# A nanobody against a STAS domain, one mutation at a time

The target is a STAS domain-containing protein from Planctomycetota.

Target sequence: MSVKVEKYGNVAVLTPKEDLAGDIADVFTDKAKQVNAEGRFEVVIDCSEIDAFDSLGLEALLDLQARCEEDFGAVKLCGLSPTCAKILEITRLARRFETYADLEGAVRSFA

Starting nanobody, numbered sequentially along its chain: EVQLVESGGGVVQPGGSLRLSCVASRIDFRYAFFAWYRQTPGNQRDWLATIVSKAVTDYADSVKGRFTVSRDNAKNTVYLQMNSLRPEDTALYYCRDLLGDYWGQGTLVTVSS

In silico complex, binder last:
Amino acid sequence: MSVKVEKYGNVAVLTPKEDLAGDIADVFTDKAKQVNAEGRFEVVIDCSEIDAFDSLGLEALLDLQARCEEDFGAVKLCGLSPTCAKILEITRLARRFETYADLEGAVRSFA
Amino acid sequence: EVQLVESGGGVVQPGGSLRLSCVASRIDFRYAFFAWYRQTPGNQRDWLATIVSKAVTDYADSVKGRFTVSRDNAKNTVYLQMNSLRPEDTALYYCRDLLGDYWGQGTLVTVSS
């Protein structure tokens, strides 16, 4: 299982188990579309088990955020490693996402 | 080791255009992201544009609408199209592999009448 999905009320949590890169970005996108098809547009990405994004992974995150925002939701990130946080900063994407230290904080932010 | 080689710099009059190229080697170009910077004497390098993928780009306000970043993955090349050039665009222009933190040697652009 390369991407875990959990649900807390209307909030969906996607937890990649491998770096959000290459083929994992496709799996992530498929899971995210399933969550959106169920009517969930408040999404948390738990990044605590990964250490990198590549360009495909970043594009997948941005595509998901655009879809969620169209339905008045958002994508929020939690558990960013120093490396993942650096990638968002150097690509100038850090301002696109609210980030939280842990899963509980991110999920509660939608309440 | 990653190598980045910029080219396309030169002397151009105000209002003119140039296209810069950055050829990357020893990198899986499909999964990399790049940025263009410029530097004037005595100043730090200024960020100009970032390209994450063909569809995902971002620009500094000072160049938005005049400069366009693009990439050709088949040629391992990133481009910076610079239009409506002004004397203040005179600088040494660099491309950068953002994840690996590699820089090219730069290509000089001079905008002068």
């Amino acid at each position: 299982m390369s991407v875990k999905v959990e649900k807390y009320g209307n909030v969906a949590v996607l937890t990649p188990k491998e770096d959000l890169a290459g083929d994992i970005a496709d799996v992530f996108t498929d899971k995210a579309k399933q969550v959106n098809a169920e009517g969930r547009f408040e999404v948390v990405i738990d990044c605590s088990e990964i250490d990198a994004f590549d360009s495909l992974g970043l594009e997948a995150l941005l595509d998901l955020q655009a879809r969620c925002e169209e339905d008045f939701g958002a994508v929020k990130l939690c558990g960013l490693s120093p490396t993942c946080a650096k990638i968002l900063e150097i690509t100038r994407l850090a301002r696109r996402f609210e980030t939280y230290a842990d899963l509980e904080g991110a999920v509660r932010s939608f309440a | 080791e990653v190598q980045l080689v910029e080219s396309g710099g030169g002397v151009v009059q105000p209002g003119g255009s140039l296209r810069l190229s950055c050829v990357a080697s020893r990198i899986d170009f499909r999964y990399a992201f790049f940025a263009w910077y410029r530097q004037t004497p005595g100043n730090q390098r200024d960020w100009l544009a970032t390209i994450v993928s063909k569809a995902v780009t971002d620009y500094a306000d000072s160049v938005k609408g005049r400069f366009t970043v693009s990439r050709d993955n088949a040629k391992n090349t990133v481009y910076l199209q610079m239009n409506s050039l002004r004397p203040e665009d005179t600088a040494l222009y660099y491309c950068r592999d953002l994840l690996g933190d590699y820089w090219g040697q730069g290509t000089l652009v001079t905008v002068s009448s």

Every structure and outcome described here is a computational prediction, not a measurement.

## CDR1 and CDR2 around target D54 and S55

The first design makes the mutation Y31R in the binder's CDR1, where the tyrosine rests against target D54 and L56. The predicted interaction is essentially unaffected. Arginine forms a salt bridge with D54, but the L56 contact and a hydrogen bond from binder S53 to target E59 disappear, perhaps cancelling the gain. The mutation is set aside.

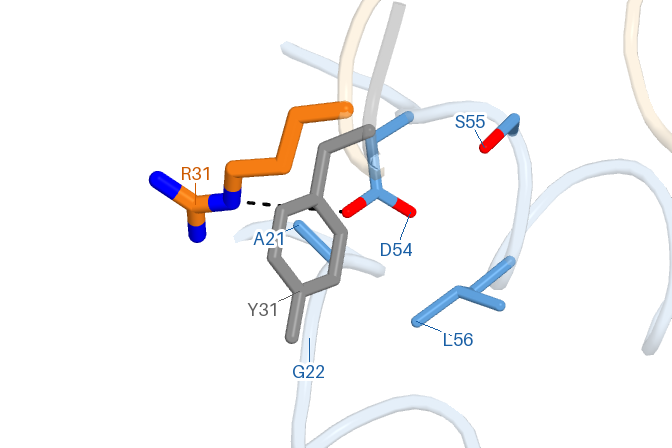
Y31R near target D54, S55 and L56, with the old side chain gray, the new one orange and target residues blue. Only one of the repeated predictions is pictured each time, with dashes for its possible hydrogen bonds; some don't hold up in repeat predictions, and the text doesn't count them.

In CDR2, S53G removes the side chain that hydrogen-bonds to target E59. Bearing this mutation, the binder is predicted to bind more strongly, and it becomes the best design so far. The glycine backbone bonds to target S55, while binder K54 and T57 gain hydrogen bonds to target E59 and T91, respectively. Some contacts elsewhere are lost, but glycine may let the loop settle more snugly.

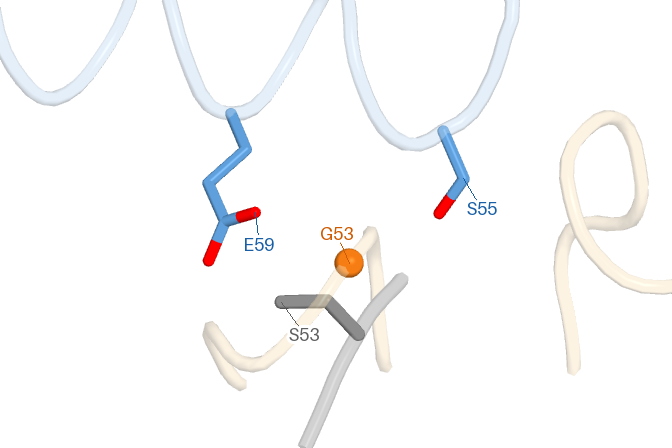
S53G beside target S55 and E59.

With G53 in place, V56I enlarges a CDR2 valine that has no consistent contact with the target. The variant shows greatly reduced predicted binding. It cannot be placed reliably on the target, so contacts offer no explanation, and valine stays.

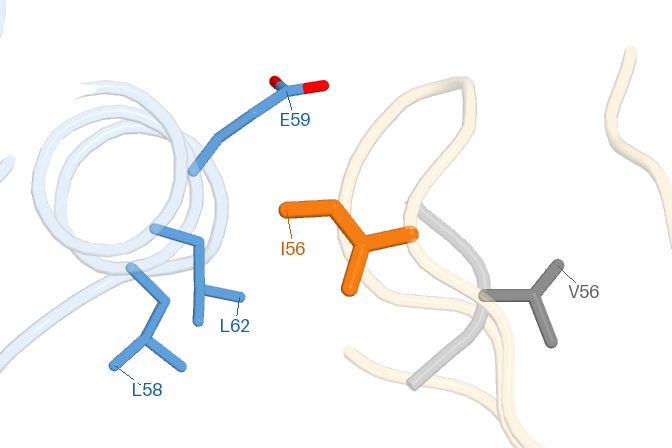
V56I with target L58, E59 and L62.

F33W alters a CDR1 phenylalanine nestled among target D54, S55, L58, I87 and T91. Checked in silico, it looks like a major downgrade. No dependable bound structure emerges, though one plausible reading is that tryptophan is too large for the space.

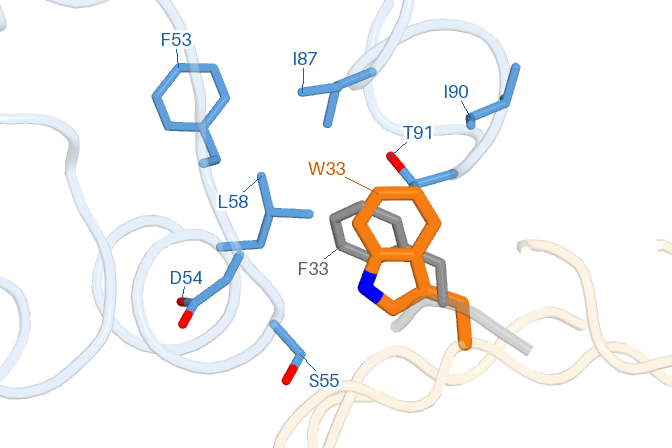
F33W among target D54, S55, L58, I87 and T91.

The next design combines Y31R with S53G, a background in which the tyrosine touches only target D54. Its predicted affinity comes out far ahead of the best design so far, and S53G/Y31R is carried forward. R31 forms the salt bridge with D54, lies against target L56 and shares a backbone-to-backbone hydrogen bond with target S55. The same mutation made little difference earlier, which suggests that G53 permits a fit in which arginine pays off.

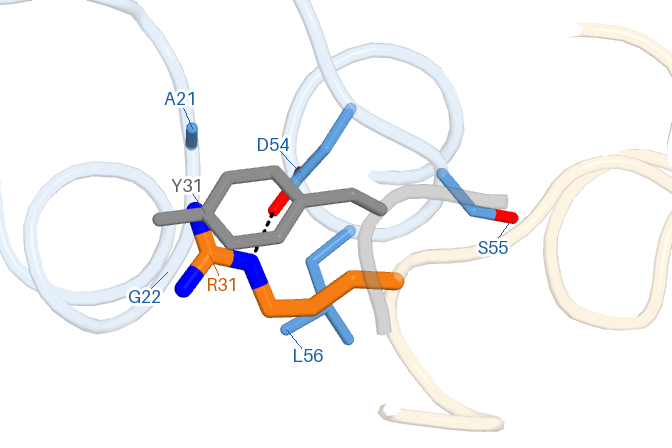
Y31R with target A21, G22, D54, S55 and L56.

## CDR3 and target I90

L98P puts proline in place of a CDR3 leucine that leans on target I90. The modelled interaction is about the same, so leucine is retained. Proline only grazes I90, suggesting that close packing here contributes little.

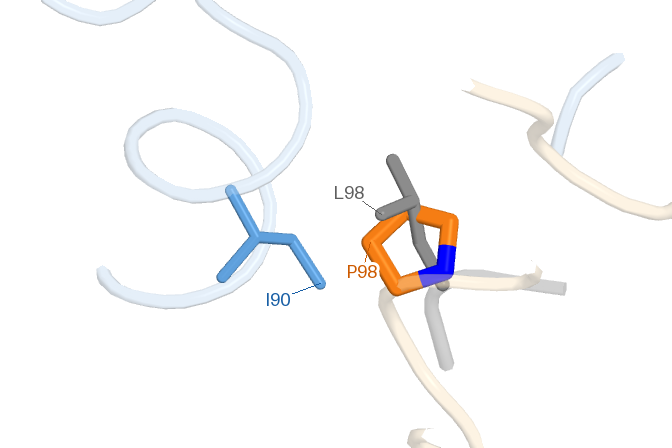
L98P beside target I90.

L98I swaps that same leucine for its differently branched isomer. With this mutation, the binder is expected to bind with roughly unchanged strength. Isoleucine preserves the hydrophobic contact with target I90 and offers no reason to switch.

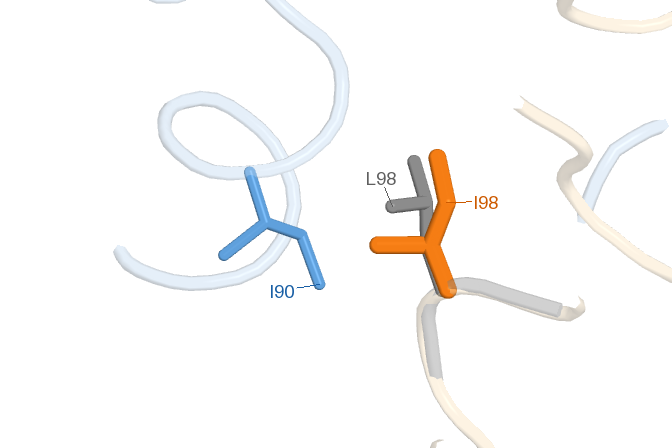
L98I beside target I90.

## CDR2 facing target E59 and the R92 loop

K54R exchanges positive side chains at a CDR2 position whose backbone hydrogen-bonds to target E59. The variant shows essentially unchanged predicted binding and is not kept. The bond persists, probably because it does not depend on which of these side chains is attached.

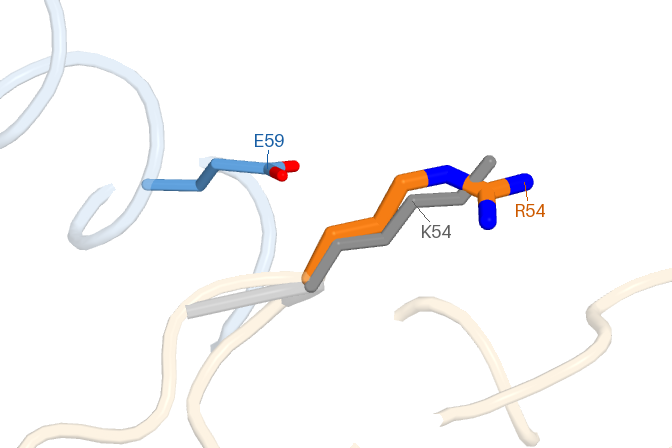
K54R next to target E59.

V52H replaces a CDR2 valine that sits against target S55, L58 and T91. In silico, this looks like a large step down. Histidine touches target T91 and L93 and bonds to the T91 backbone, but gives up S55 and L58. Binder A32 and T57 also lose their hydrogen bonds to target S55 and T91, respectively. A bigger, more polar ring appears to unsettle a spot suited to compact valine.

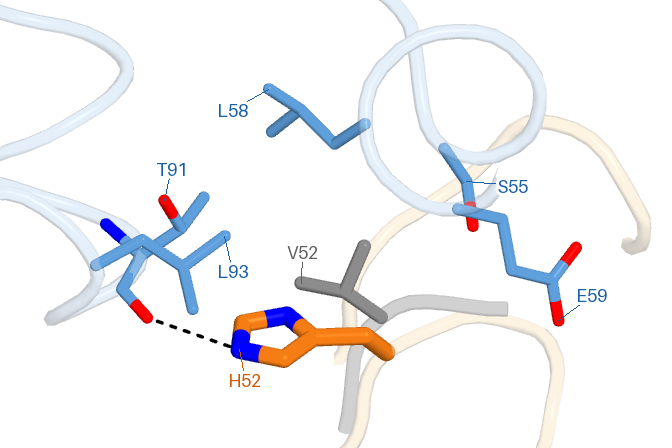
V52H among target S55, L58, T91 and L93.

T57D puts a negative charge in CDR2. The original threonine bonds to the backbone of target T91, touches R92 and L93, and bonds through its own backbone to target R96. Computed affinity comes out about even with the best design so far, so threonine stays. Aspartate gains a salt bridge with R96, but threonine's hydrogen bonds go, as does the salt bridge between binder D58 and target R92. The trade seems to balance.

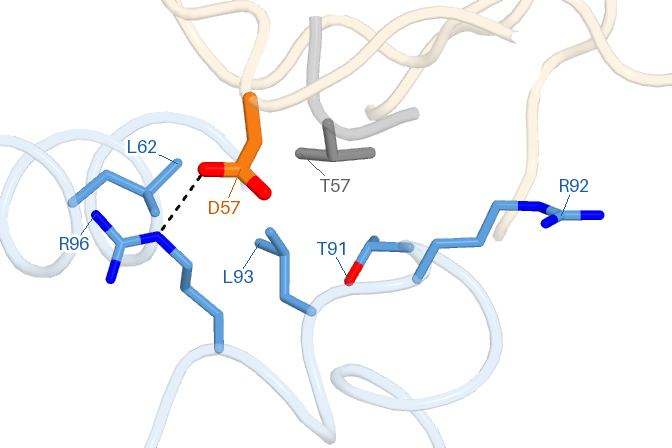
T57D facing target T91, R92, L93 and R96.

T57F offers the same target loop an aromatic ring in place of that hydrogen-bonding threonine. The predicted interaction suffers. Phenylalanine lies against target R92, L93 and R96, yet loses the same hydrogen bonds and binder D58 salt bridge as aspartate did. The likely difference is that no new charge pair compensates.

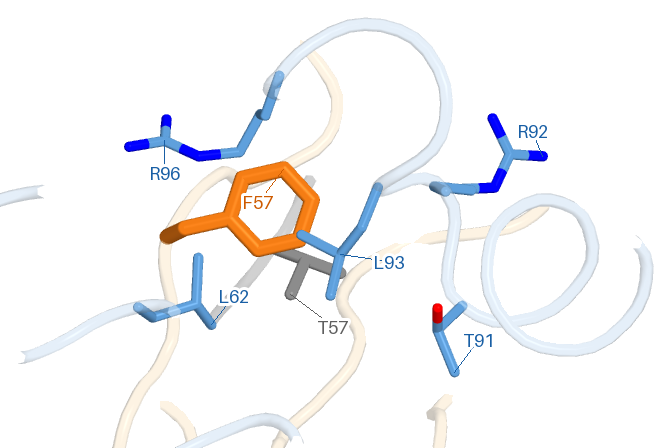
T57F facing target T91, R92, L93 and R96.

## Side chains against target T91

F33N puts a small polar residue where the binder's phenylalanine spans target D54, S55, L58, I87 and T91. Carrying it, the binder is predicted to bind far less strongly. Asparagine hydrogen-bonds to S55 and still touches T91, but no longer reaches D54, L58 or I87. Together with F33W, this suggests that the site needs a hydrophobic side chain of about phenylalanine's size.

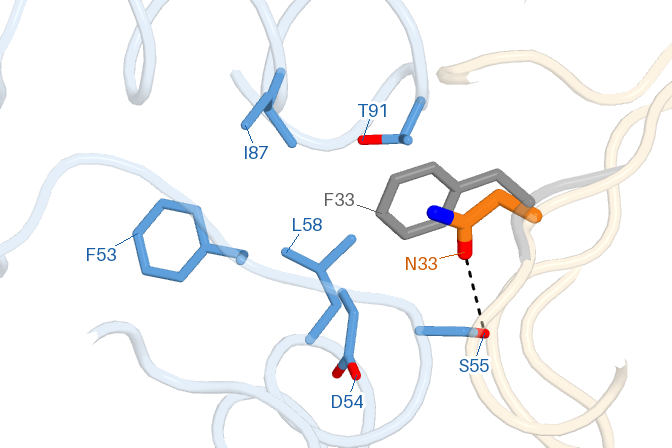
F33N among target D54, S55, L58, I87 and T91.

T50H changes a CDR2 threonine tucked against target T91. This variant shows reduced binding in the prediction. Histidine only brushes target T91 and R92, and the binder shifts, gaining contacts around target E59 and L62 while its F33 leaves target D54 and I87. The larger ring may not fit the original arrangement.

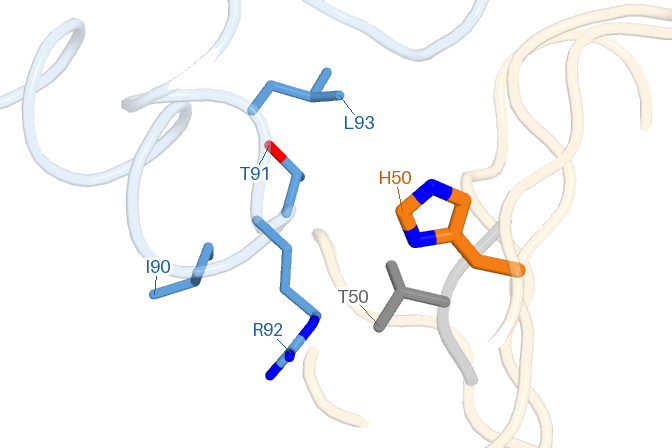
T50H near target I90, T91, R92 and L93.

## Around the target's S55–L62 helix

R31H replaces the CDR1 arginine that pairs with target D54 and contacts S55 and L56. Checked computationally, it looks like a downgrade. Histidine keeps the packing and the backbone bond, but an ordinary hydrogen bond replaces the salt bridge. Since histidine, like tyrosine, is mostly uncharged, positive charge is probably what counts here once G53 is present.

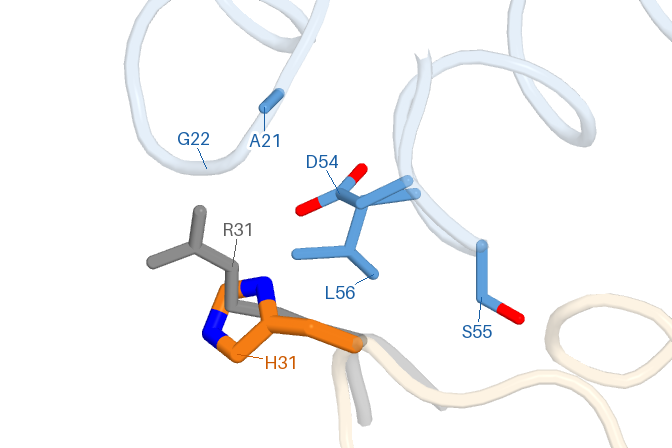
R31H near target D54, S55 and L56.

V56E adds an acid at the CDR2 valine, which in the best design so far only skims target R96. Its predicted affinity comes out behind. Glutamate forms a salt bridge with R96 and touches target L62, but binder T57 loses its hold on target T91 and L93, and binder V52 leaves target S55. Those losses appear to outweigh the new pairing.

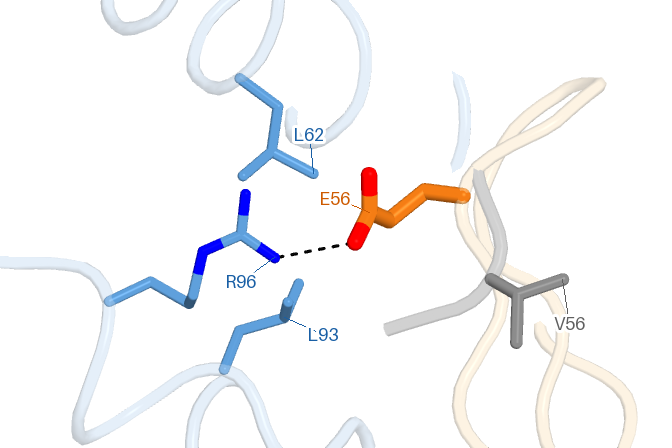
V56E with target L62, L93 and R96.

G53T restores a side chain where the binder's glycine backbone bonds to target S55. The modelled interaction suffers badly. Threonine touches target E59, but the S55 bond vanishes, along with the hydrogen bonds that binder K54 and T57 gained with S53G. With serine and threonine both trailing glycine, the loop seems to need either the space or the backbone freedom that glycine provides.

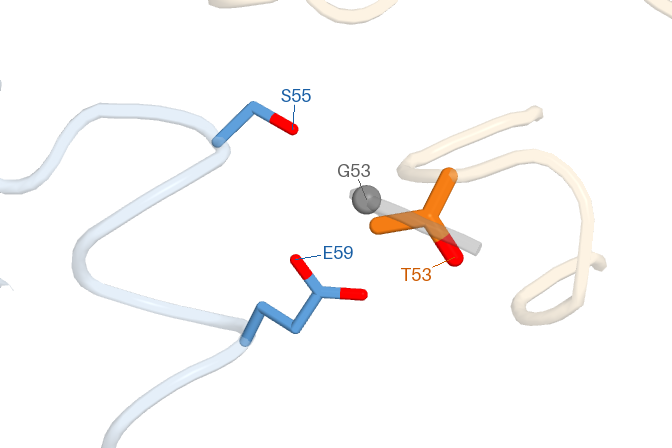
G53T beside target S55 and E59.

R30E reverses the charge of a CDR1 residue in only glancing contact with target S55 and L56. Bearing it, the binder is expected to bind less strongly. Glutamate's contact is just as faint, while CDR2 gains contacts with target E59 and loses others with T91. Repulsion from target D54 is conceivable, but the local contacts do not explain the result.

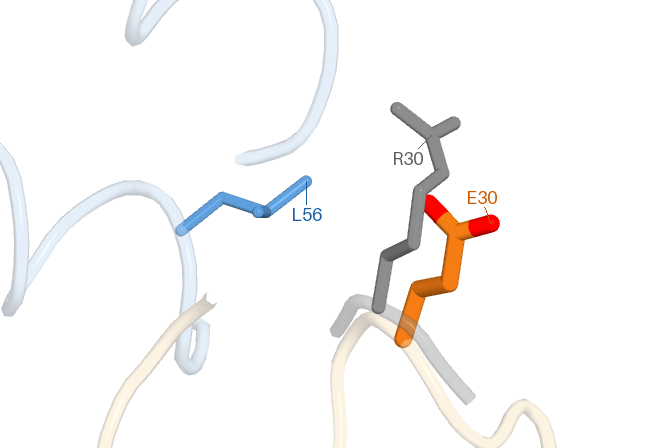
R30E next to target L56.

## What this target wants from a binder

The best design overall is S53G/Y31R, with a confidently modelled interface and predicted binding far better than at the start.

Final sequence: EVQLVESGGGVVQPGGSLRLSCVASRIDFRRAFFAWYRQTPGNQRDWLATIVGKAVTDYADSVKGRFTVSRDNAKNTVYLQMNSLRPEDTALYYCRDLLGDYWGQGTLVTVSS

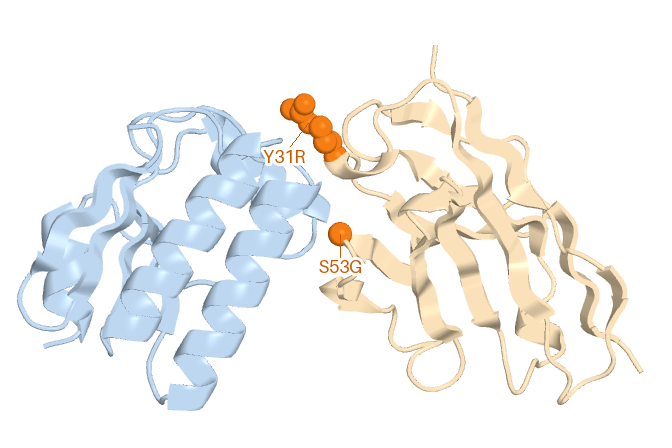
The final complex, with the target pale blue, the binder pale orange and the Y31R and S53G sites as orange spheres.

The predictions favor glycine at binder position 53 together with arginine at 31. Glycine appears to let the CDR2 backbone bond to target S55 and E59, while arginine pairs with target D54 and helps only in the design that also has glycine.

They also favor closely fitted packing around target L58, I87 and T91, supplied by the binder's phenylalanine at 33, compact valine at 52 and small threonine at 50. Toward the target's R92 loop, binder position 57 does best with a polar partner, either threonine or aspartate. Binder position 98 tolerates proline or isoleucine, and 54 accepts lysine or arginine.

The predictions argue against a side chain at binder position 53, tryptophan or asparagine at 33, rings at 50, 52 or 57, and glutamate at 30. Position 56 is best left as valine despite its scant contact. A new hydrogen bond or salt bridge is no assurance of a gain when it disturbs the contacts around it.